The target is a bacterial DUF1330 domain-containing protein.

Target sequence: MSSAYIIASVTVTNPEQYEDYRRLSTQAMQVHGAEVCVRGGRVEVLEGDWNPGRTVVLKFPTMEAARAFYESAEYQQAKAARLGAAVMRMVCVEGV

Starting antibody Fv, with each chain numbered sequentially: VH: QVQLVQSGAEVAKPGTSVKLSCKASGYTSDEVFTQWVKQRPGQGLEWIGTIFSEAGYTGYAQKFQGKATLTADKSSKTVYMHLSSLASEDSAVYYCARRPLDDPYFIYYWGQGTSVTVSS VL: DIVMTQSHLSMSTSLGDPVSITCKASQDVSHYLAWYQQKPGQSPRRLIYSASKRLIGVPDRFTGSGAGTDFTFTISSVQAEDLAVYYCQQLRSSVSTFGGGTKLEIK

In silico complex, binder last:
């Protein structure tokens, strides 16, 4: 079975509120077995004019596990906490 | 340890402009919010605006729209505040304070303040 | 912008006594409220975040409470080094605002 990745590009507009999201999403990641591969590491543009900004990469054992995390009560509580504090662009991508 | 060093005191004539700086040492991330705060002699704190260094996003209090402009230079780890059309009410101490986005202690690191005096 | 009101410009107290400073918001700021101390000739220092949480290194005598529009900052037993001006700051909006400050004086 292929692993899966949630990849997000985040623009934070309110750091005080975003911290509540960080705490809640960290709890959701722990409950649902997310492996944190990248969380706000330094970004270097190697080619093109694309800069994703703050980048988050989470690894899961399957696509189903990644979707279950996103749809979970724990993550949806975190998502509600970031309303108005960040702009998220987020995908779930199947690994090899 | 993070230290913020602000530029030196400024004396300026009415109608001119000034550019203040706030430089950090001891940190490596551009994921930092810097707020700027004004304090006139014997008066309270006024929030001016904020800038997120990594993305360059800014927000300003309504009173300071058109008066203050925040920019960041990631290579030098310096944030600048440009004050335009100086008048006597702009005479104040200006503080910068930084908060790294992922700081688990929620500490704002404050600069020492820069005095601006507008005199005719 | 959200207006933050500290109704007392100054308060006098005796060493060892409790003191409470209030802050009211013009609209709901939830728990996104911080308290600052500024001693004479110094930069401000944040003491409390999220209305009630102390920053690391802040003594236990400093507490914060409240949510929504009404907030209280308390020093349970005032010490000489607590002579300062205290400010609240709302951080609910992307445009933040400070209260007018309350000067603590020792009798």
């Amino acid at each position: 079975m292929s692993s899966a990745y949630i990849i997000a590009s985040v623009t934070v507009t309110n750091p005080e509120q975003y911290e509540d999201y960080r705490r809640l999403s960290t709890q959701a990641m722990q409950v649902h077995g997310a492996e944190v591969c990248v969380r706000g590491g330094r970004v270097e543009v190697l080619e093109g004019d694309w800069n994703p900004g703050r980048t988050v990469v989470l690894k899961f054992p399957t696509m189903e596990a990644a979707r279950a995390f996103y749809e979970s009560a724990e993550y949806q509580q975190a998502k509600a906490a970031r309303l108005g504090a960040a702009v998220m662009r987020m995908v779930c991508v199947e690994g090899v | 340890q993070v230290q913020l060093v602000q530029s030196g005191a400024e004396v300026a004539k009415p109608g001119t402009s000034v550019k203040l700086s706030c430089k950090a040492s001891g940190y490596t991330s551009d994921e930092v919010f810097t707020q700027w705060v004004k304090q006139r002699p014997g008066q309270g704190l006024e929030w001016i605006g904020t800038i997120f260094s990594e993305a360059g996003y800014t927000g300003y209090a309504q009173k300071f729209q058109g008066k203050a402009t925040l920019t960041a230079d990631k290579s030098s780890k310096t944030v600048y505040m440009h004050l335009s059309s100086l008048a006597s009410e702009d005479s104040a101490v200006y503080y910068c304070a930084r908060r790294p986005l992922d700081d688990p202690y929620f500490i704002y690191y404050w600069g020492q303040g820069t005095s601006v005096t507008v005199s005719s | 912008d959200i207006v933050m009101t500290q109704s007392h410009l100054s308060m006098s107290t005796s060493l060892g006594d409790p003191v409470s400073i209030t802050c009211k918001a013009s609209q709901d700021v939830s728990h996104y409220l911080a308290w600052y101390q500024q001693k004479p000739g110094q930069s401000p220092r944040r003491l409390i975040y999220s209305a009630s949480k102390r920053l690391i290194g802040v003594p236990d005598r400093f507490t914060g409470s409240g949510a929504g529009t009404d907030f209280t900052f308390t020093i349970s037993s005032v010490q000489a080094e607590d002579l300062a001006v205290y400010y609240c700051q709302q951080l609910r909006s992307s445009v933040s605002t400070f209260g007018g400050g309350t000067k603590l004086e020792i009798k």

Every structure and outcome described here is a computational prediction, not a measurement.

## Trial 1: heavy 102

Heavy D102, in CDR-H3, forms salt bridges with target R22 and R54. What does the longer acid of D102->E do?

The variant is a better predicted binder and becomes the baseline. Glutamate keeps both salt bridges and also packs against target R22. The charge is unchanged, so the gain probably reflects a better fit.

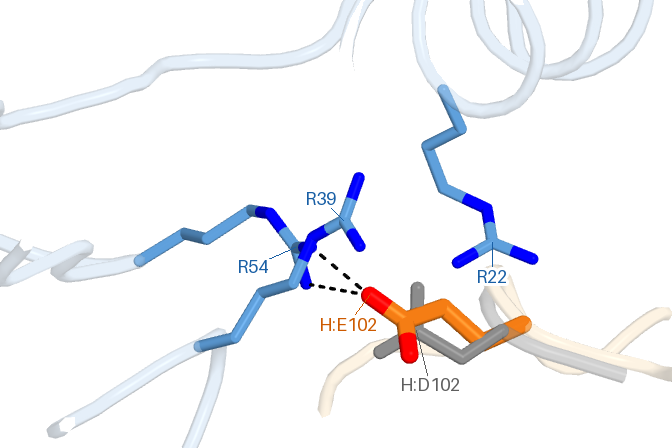
Heavy D102->E is shown near target R22, R39 and R54, with the old side chain gray, the new one orange and the target's residues blue. Dashes in these pictures mark polar contacts in a single prediction; only those that persist from model to model count as bonds in the text.

## Trial 2: heavy 101

Heavy L101, in CDR-H3, rests against target V12, P15 and R54. How does L101->Y fare?

It scores below the baseline. Tyrosine reaches target Y18 and hydrogen-bonds with R22 and R54, but leaves P15. Heavy F33 and E102 also lose some packing, suggesting that the bulky ring unsettles its neighbors.

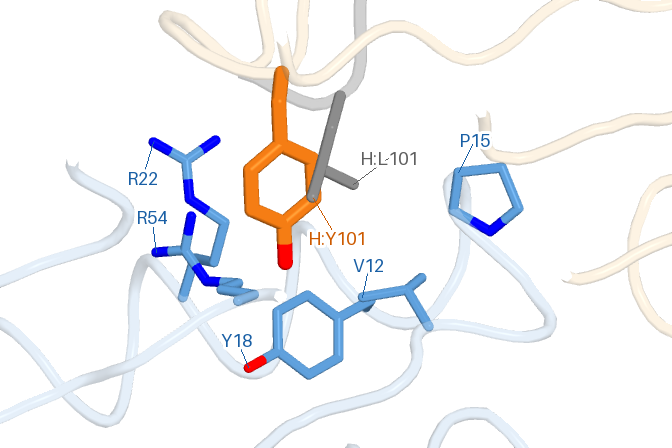
Heavy L101->Y is shown with target V12, P15, Y18, R22 and R54.

## Trial 3: heavy 33

Heavy F33, in CDR-H1, lies against target V12, T13 and P15. What follows from F33->L?

The variant is a far poorer predicted binder, with no reliable placement on the target. Leucine is also hydrophobic, but probably cannot cover this patch as a broad, flat ring does.

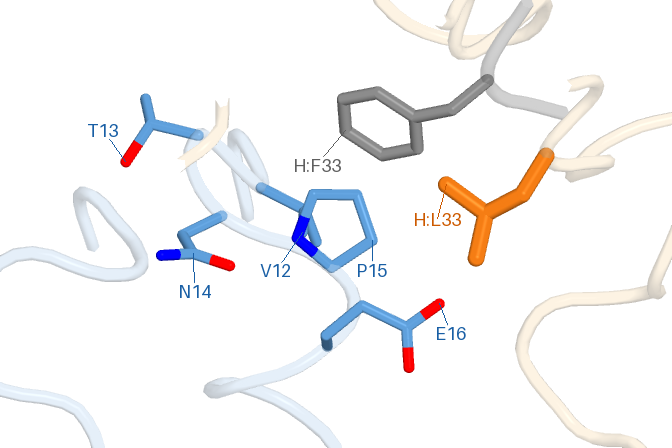
Heavy F33->L is shown with target V12 through E16.

## Trial 4: heavy 99

Heavy R99, in CDR-H3, packs against target P15 and forms a salt bridge with E16. What is the effect of R99->I?

The substitution is predicted to be deleterious. Isoleucine only grazes target E16, and light K53 now lies near the like-charged target R23. Losing arginine's reach and charge pairing is the likely cost.

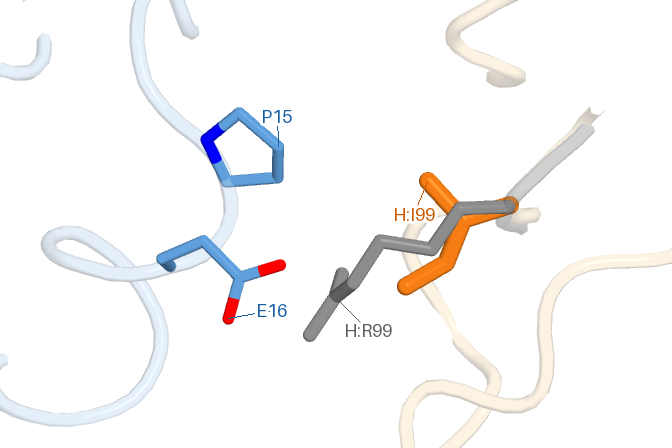
Heavy R99->I is shown with target P15 and E16.

## Trial 5: light 32

Light Y32, in CDR-L1, lies along target E16, Q17 and D20 and hydrogen-bonds to D20. How does Y32->S compare?

It scores far below the baseline, and the complex cannot be modelled with confidence. Serine retains a hydroxyl, but presumably lacks the surface and reach to engage this stretch of helix.

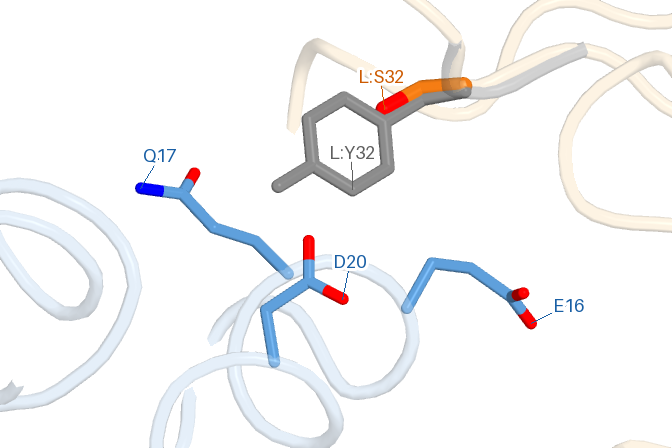
Light Y32->S, laid onto the earlier design's pose, is shown with target E16, Q17 and D20.

## Trial 6: heavy 57

Heavy Y57, in CDR-H2, packs against target T13. What happens with Y57->T?

The substitution is predicted to be neutral and is not kept. Threonine makes no lasting contact with the target, which suggests that the ring is not essential here.

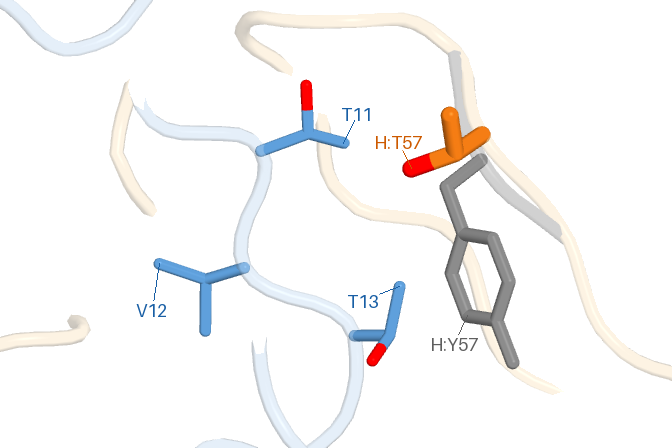
Heavy Y57->T is shown with target T11, V12 and T13.

## Trial 7: heavy 106

Heavy F106, in CDR-H3, rests on target E19. What does adding a hydroxyl through F106->Y do?

The variant scores level with the baseline, which stays. Tyrosine packs against the same glutamate without gaining a hydrogen bond to the target, so the two rings appear to do the same job.

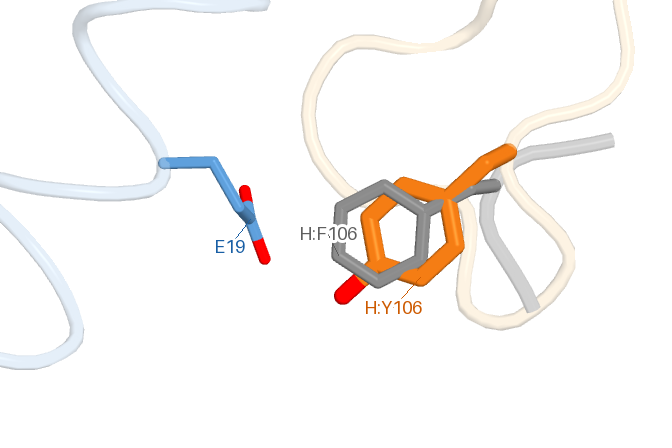
Heavy F106->Y is shown with target E19.

## Trial 8: heavy 55

Heavy A55, in CDR-H2, has no consistent contact with the target. How does A55->S fare?

It scores above the baseline and is carried forward. Serine makes no consistent contact either. Elsewhere, heavy L101 gains packing with target Y18 and heavy Y108 hydrogen-bonds to target E16, while heavy E54 loses its packing on target G53. The benefit may be indirect, through the loop's shape, but the contacts do not establish a cause.

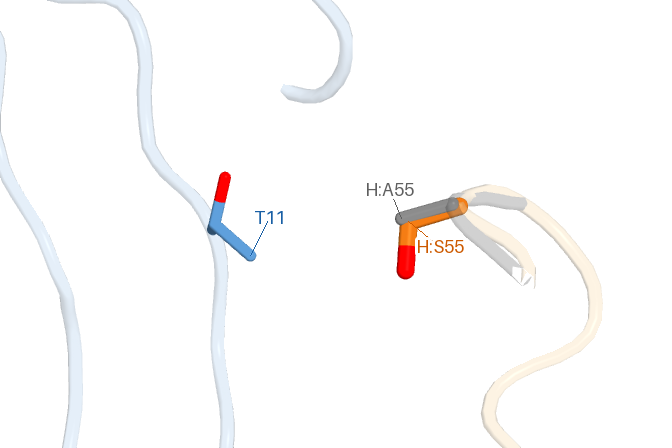
Heavy A55->S is shown with target T11.

## Trial 9: heavy 57

Heavy Y57 still leans on target T13. What comes of Y57->N?

The variant is a poorer predicted binder. Asparagine just brushes target T11, heavy F33 loses target T13, and the hydrogen bond from heavy Y108 disappears. Since threonine is tolerated on the earlier baseline, these side effects may matter more than the missing ring.

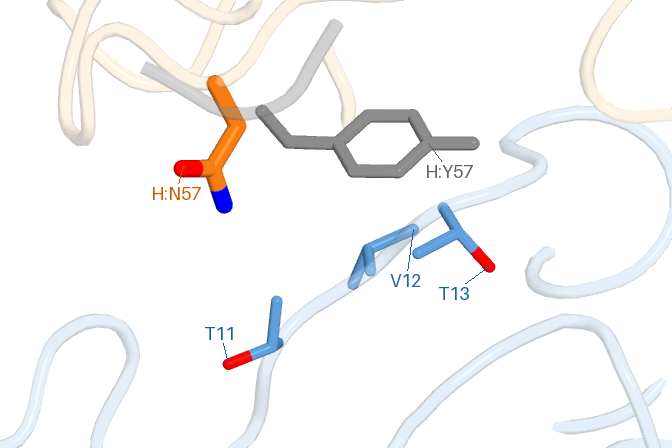
Heavy Y57->N is shown with target T11, V12 and T13.

## Trial 10: heavy 52 and 54, light 31

In CDR-H2, heavy F52 grazes target V12, and heavy E54 grazes target N51 and G53. Light H31, in CDR-L1, hydrogen-bonds to target D20. What do heavy F52->N, heavy E54->L and light H31->R do together?

The combination is predicted to be beneficial, and all three enter the baseline. Heavy N52 hydrogen-bonds to the backbone of target V12, and heavy L54 packs against target G53 and R54. Light R31 makes no steady contact, and heavy Y108 loses its bond to target E16. Closer CDR-H2 contact plausibly outweighs the losses, but no single substitution can be credited.

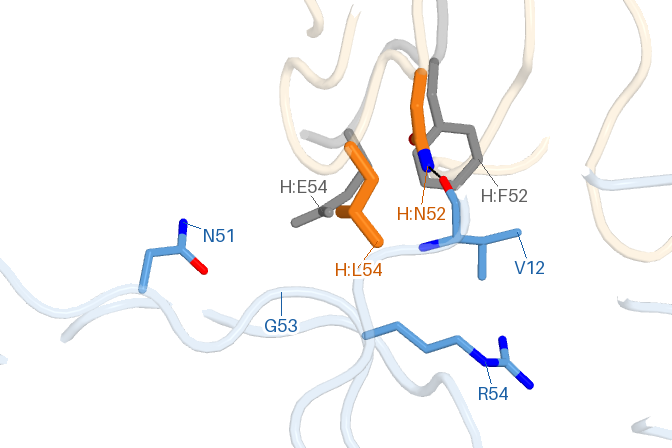
Heavy E54->L and F52->N are shown with target V12, N51, G53 and R54.

## Trial 11: heavy 52

Heavy N52 now hydrogen-bonds to the backbone of target V12. What is the result of N52->K?

The substitution is predicted to be strongly deleterious, leaving no dependable binding arrangement. Lysine probably loses the amide's hydrogen-bond geometry. Because phenylalanine is accommodated in earlier designs, placing a charge here may be the larger problem.

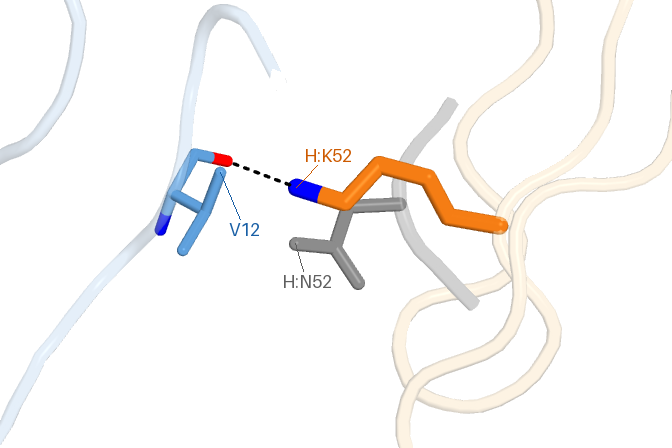
Heavy N52->K is shown with target V12.

## Trial 12: heavy 31

Heavy E31, in CDR-H1, forms a salt bridge with target R54 in the starting design but now only skims R54 and V12. How does E31->Q compare?

It is neither a better nor a poorer predicted binder, and is not adopted. Glutamine packs against target G40 and hydrogen-bonds to its backbone, while heavy L101 loses target Y18. These changes may offset each other, and the negative charge seems dispensable.

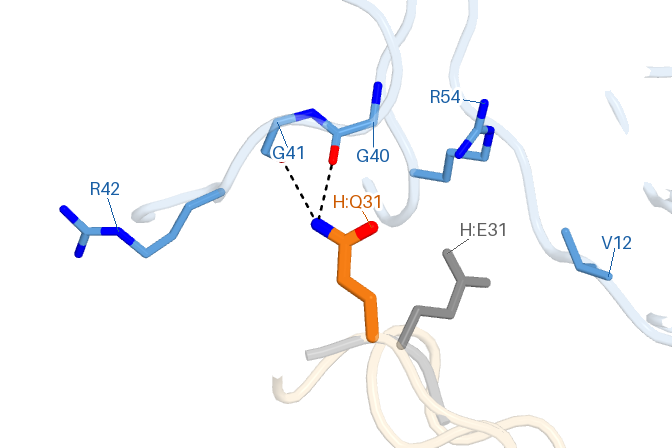
Heavy E31->Q is shown with target V12, G40, G41, R42 and R54.

## Trial 13: heavy 33

Heavy F33 still covers target V12, T13 and P15. What does F33->I do?

The variant scores below the baseline. Isoleucine keeps only target P15, and heavy R99, L101 and E102 each lose some packing, despite new contacts elsewhere. As with leucine, an aliphatic side chain seems unable to stand in for the ring.

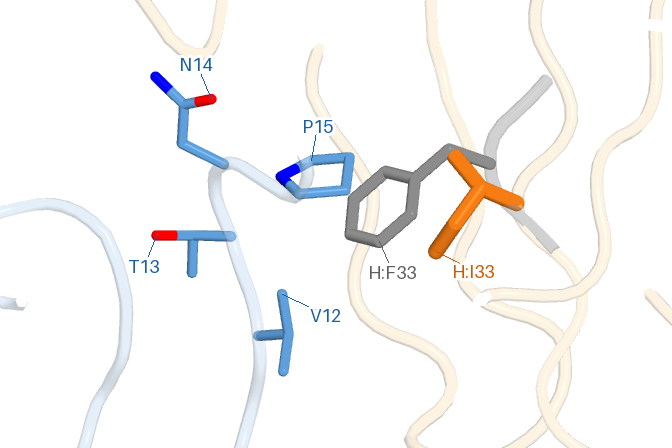
Heavy F33->I is shown with target V12 through P15.

## Trial 14: heavy 102

Heavy E102 packs against target R22 and forms salt bridges with R22 and R54. What happens with E102->T?

The predicted effect is neutral, and glutamate stays. Threonine gives up both salt bridges and only brushes target R22. The contacts do not explain why this costs so little, but the charge appears optional in this baseline.

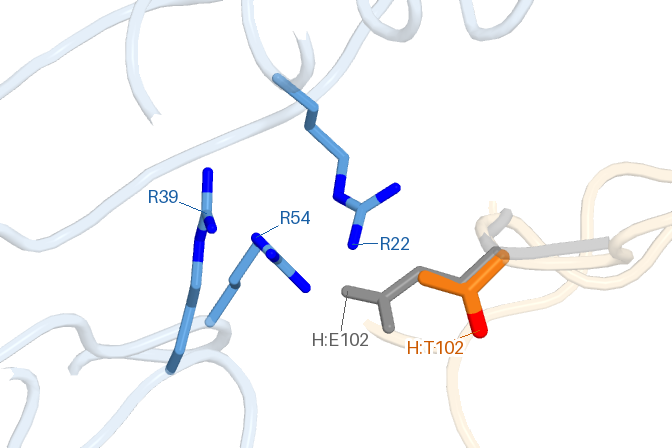
Heavy E102->T is shown with target R22, R39 and R54.

## Trial 15: heavy 29, 32 and 106

Heavy S29 and V32, in CDR-H1, have no steady target contacts, while heavy F106 rests on target E19. How do S29->G, V32->A and F106->Y fare together?

The variant scores about the same as the baseline and is not kept. Heavy G29 and A32 remain out of contact, and heavy Y106 packs against target E19, while heavy L101 and E102 lose some packing. This fits the earlier neutral result for F106->Y, though the other two effects cannot be separated.

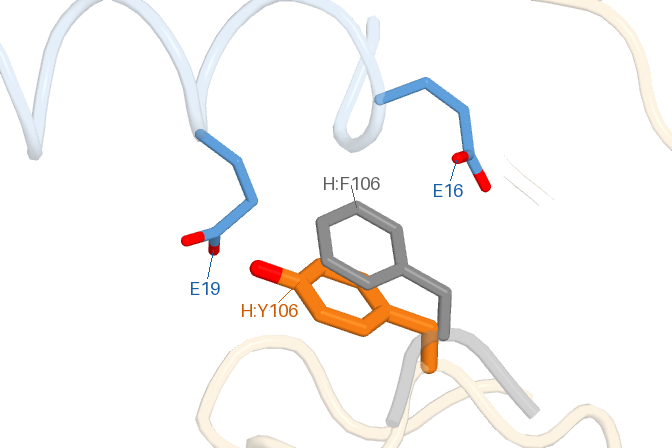
Heavy F106->Y is shown with target E16 and E19.

## What this target wants

The best design comes from trial 10 and carries heavy F52->N, E54->L, A55->S and D102->E, plus light H31->R. It is a far better predicted binder than the starting design, with a moderately confident modelled interface.

Final sequence: VH: QVQLVQSGAEVAKPGTSVKLSCKASGYTSDEVFTQWVKQRPGQGLEWIGTINSLSGYTGYAQKFQGKATLTADKSSKTVYMHLSSLASEDSAVYYCARRPLEDPYFIYYWGQGTSVTVSS VL: DIVMTQSHLSMSTSLGDPVSITCKASQDVSRYLAWYQQKPGQSPRRLIYSASKRLIGVPDRFTGSGAGTDFTFTISSVQAEDLAVYYCQQLRSSVSTFGGGTKLEIK

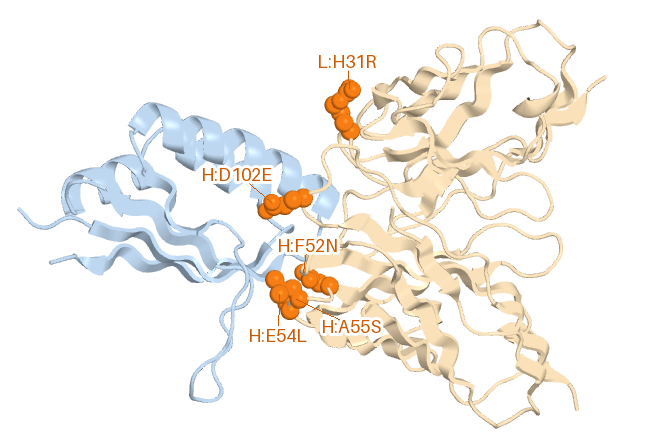
The final complex is shown with the target pale blue, the binder pale orange and the side chains that differ from the start as orange spheres.

The predictions favor a binder that covers target V12 through R22 and reaches G53 and R54. Two aromatic residues appear central: heavy F33 over target V12, T13 and P15, and light Y32 along target E16, Q17 and D20. Target E16 pairs with heavy R99 and light R46, while the backbones of light L91 and R92 hydrogen-bond to target N14. Of these four binder residues, only heavy R99 is tested, and it is preferred to isoleucine.

Leucine is favored over tyrosine at heavy 101, and either phenylalanine or tyrosine suits heavy 106. At heavy 102, glutamate scores above aspartate, though threonine later matches it. In CDR-H2, the predictions favor serine at heavy 55, and asparagine at 52 with leucine at 54 as part of a group with light R31.

The changes they argue against are shrinking heavy F33 or light Y32, replacing heavy R99 with a short hydrophobic residue, and putting a bulky ring at heavy 101, lysine at heavy 52 or asparagine at heavy 57.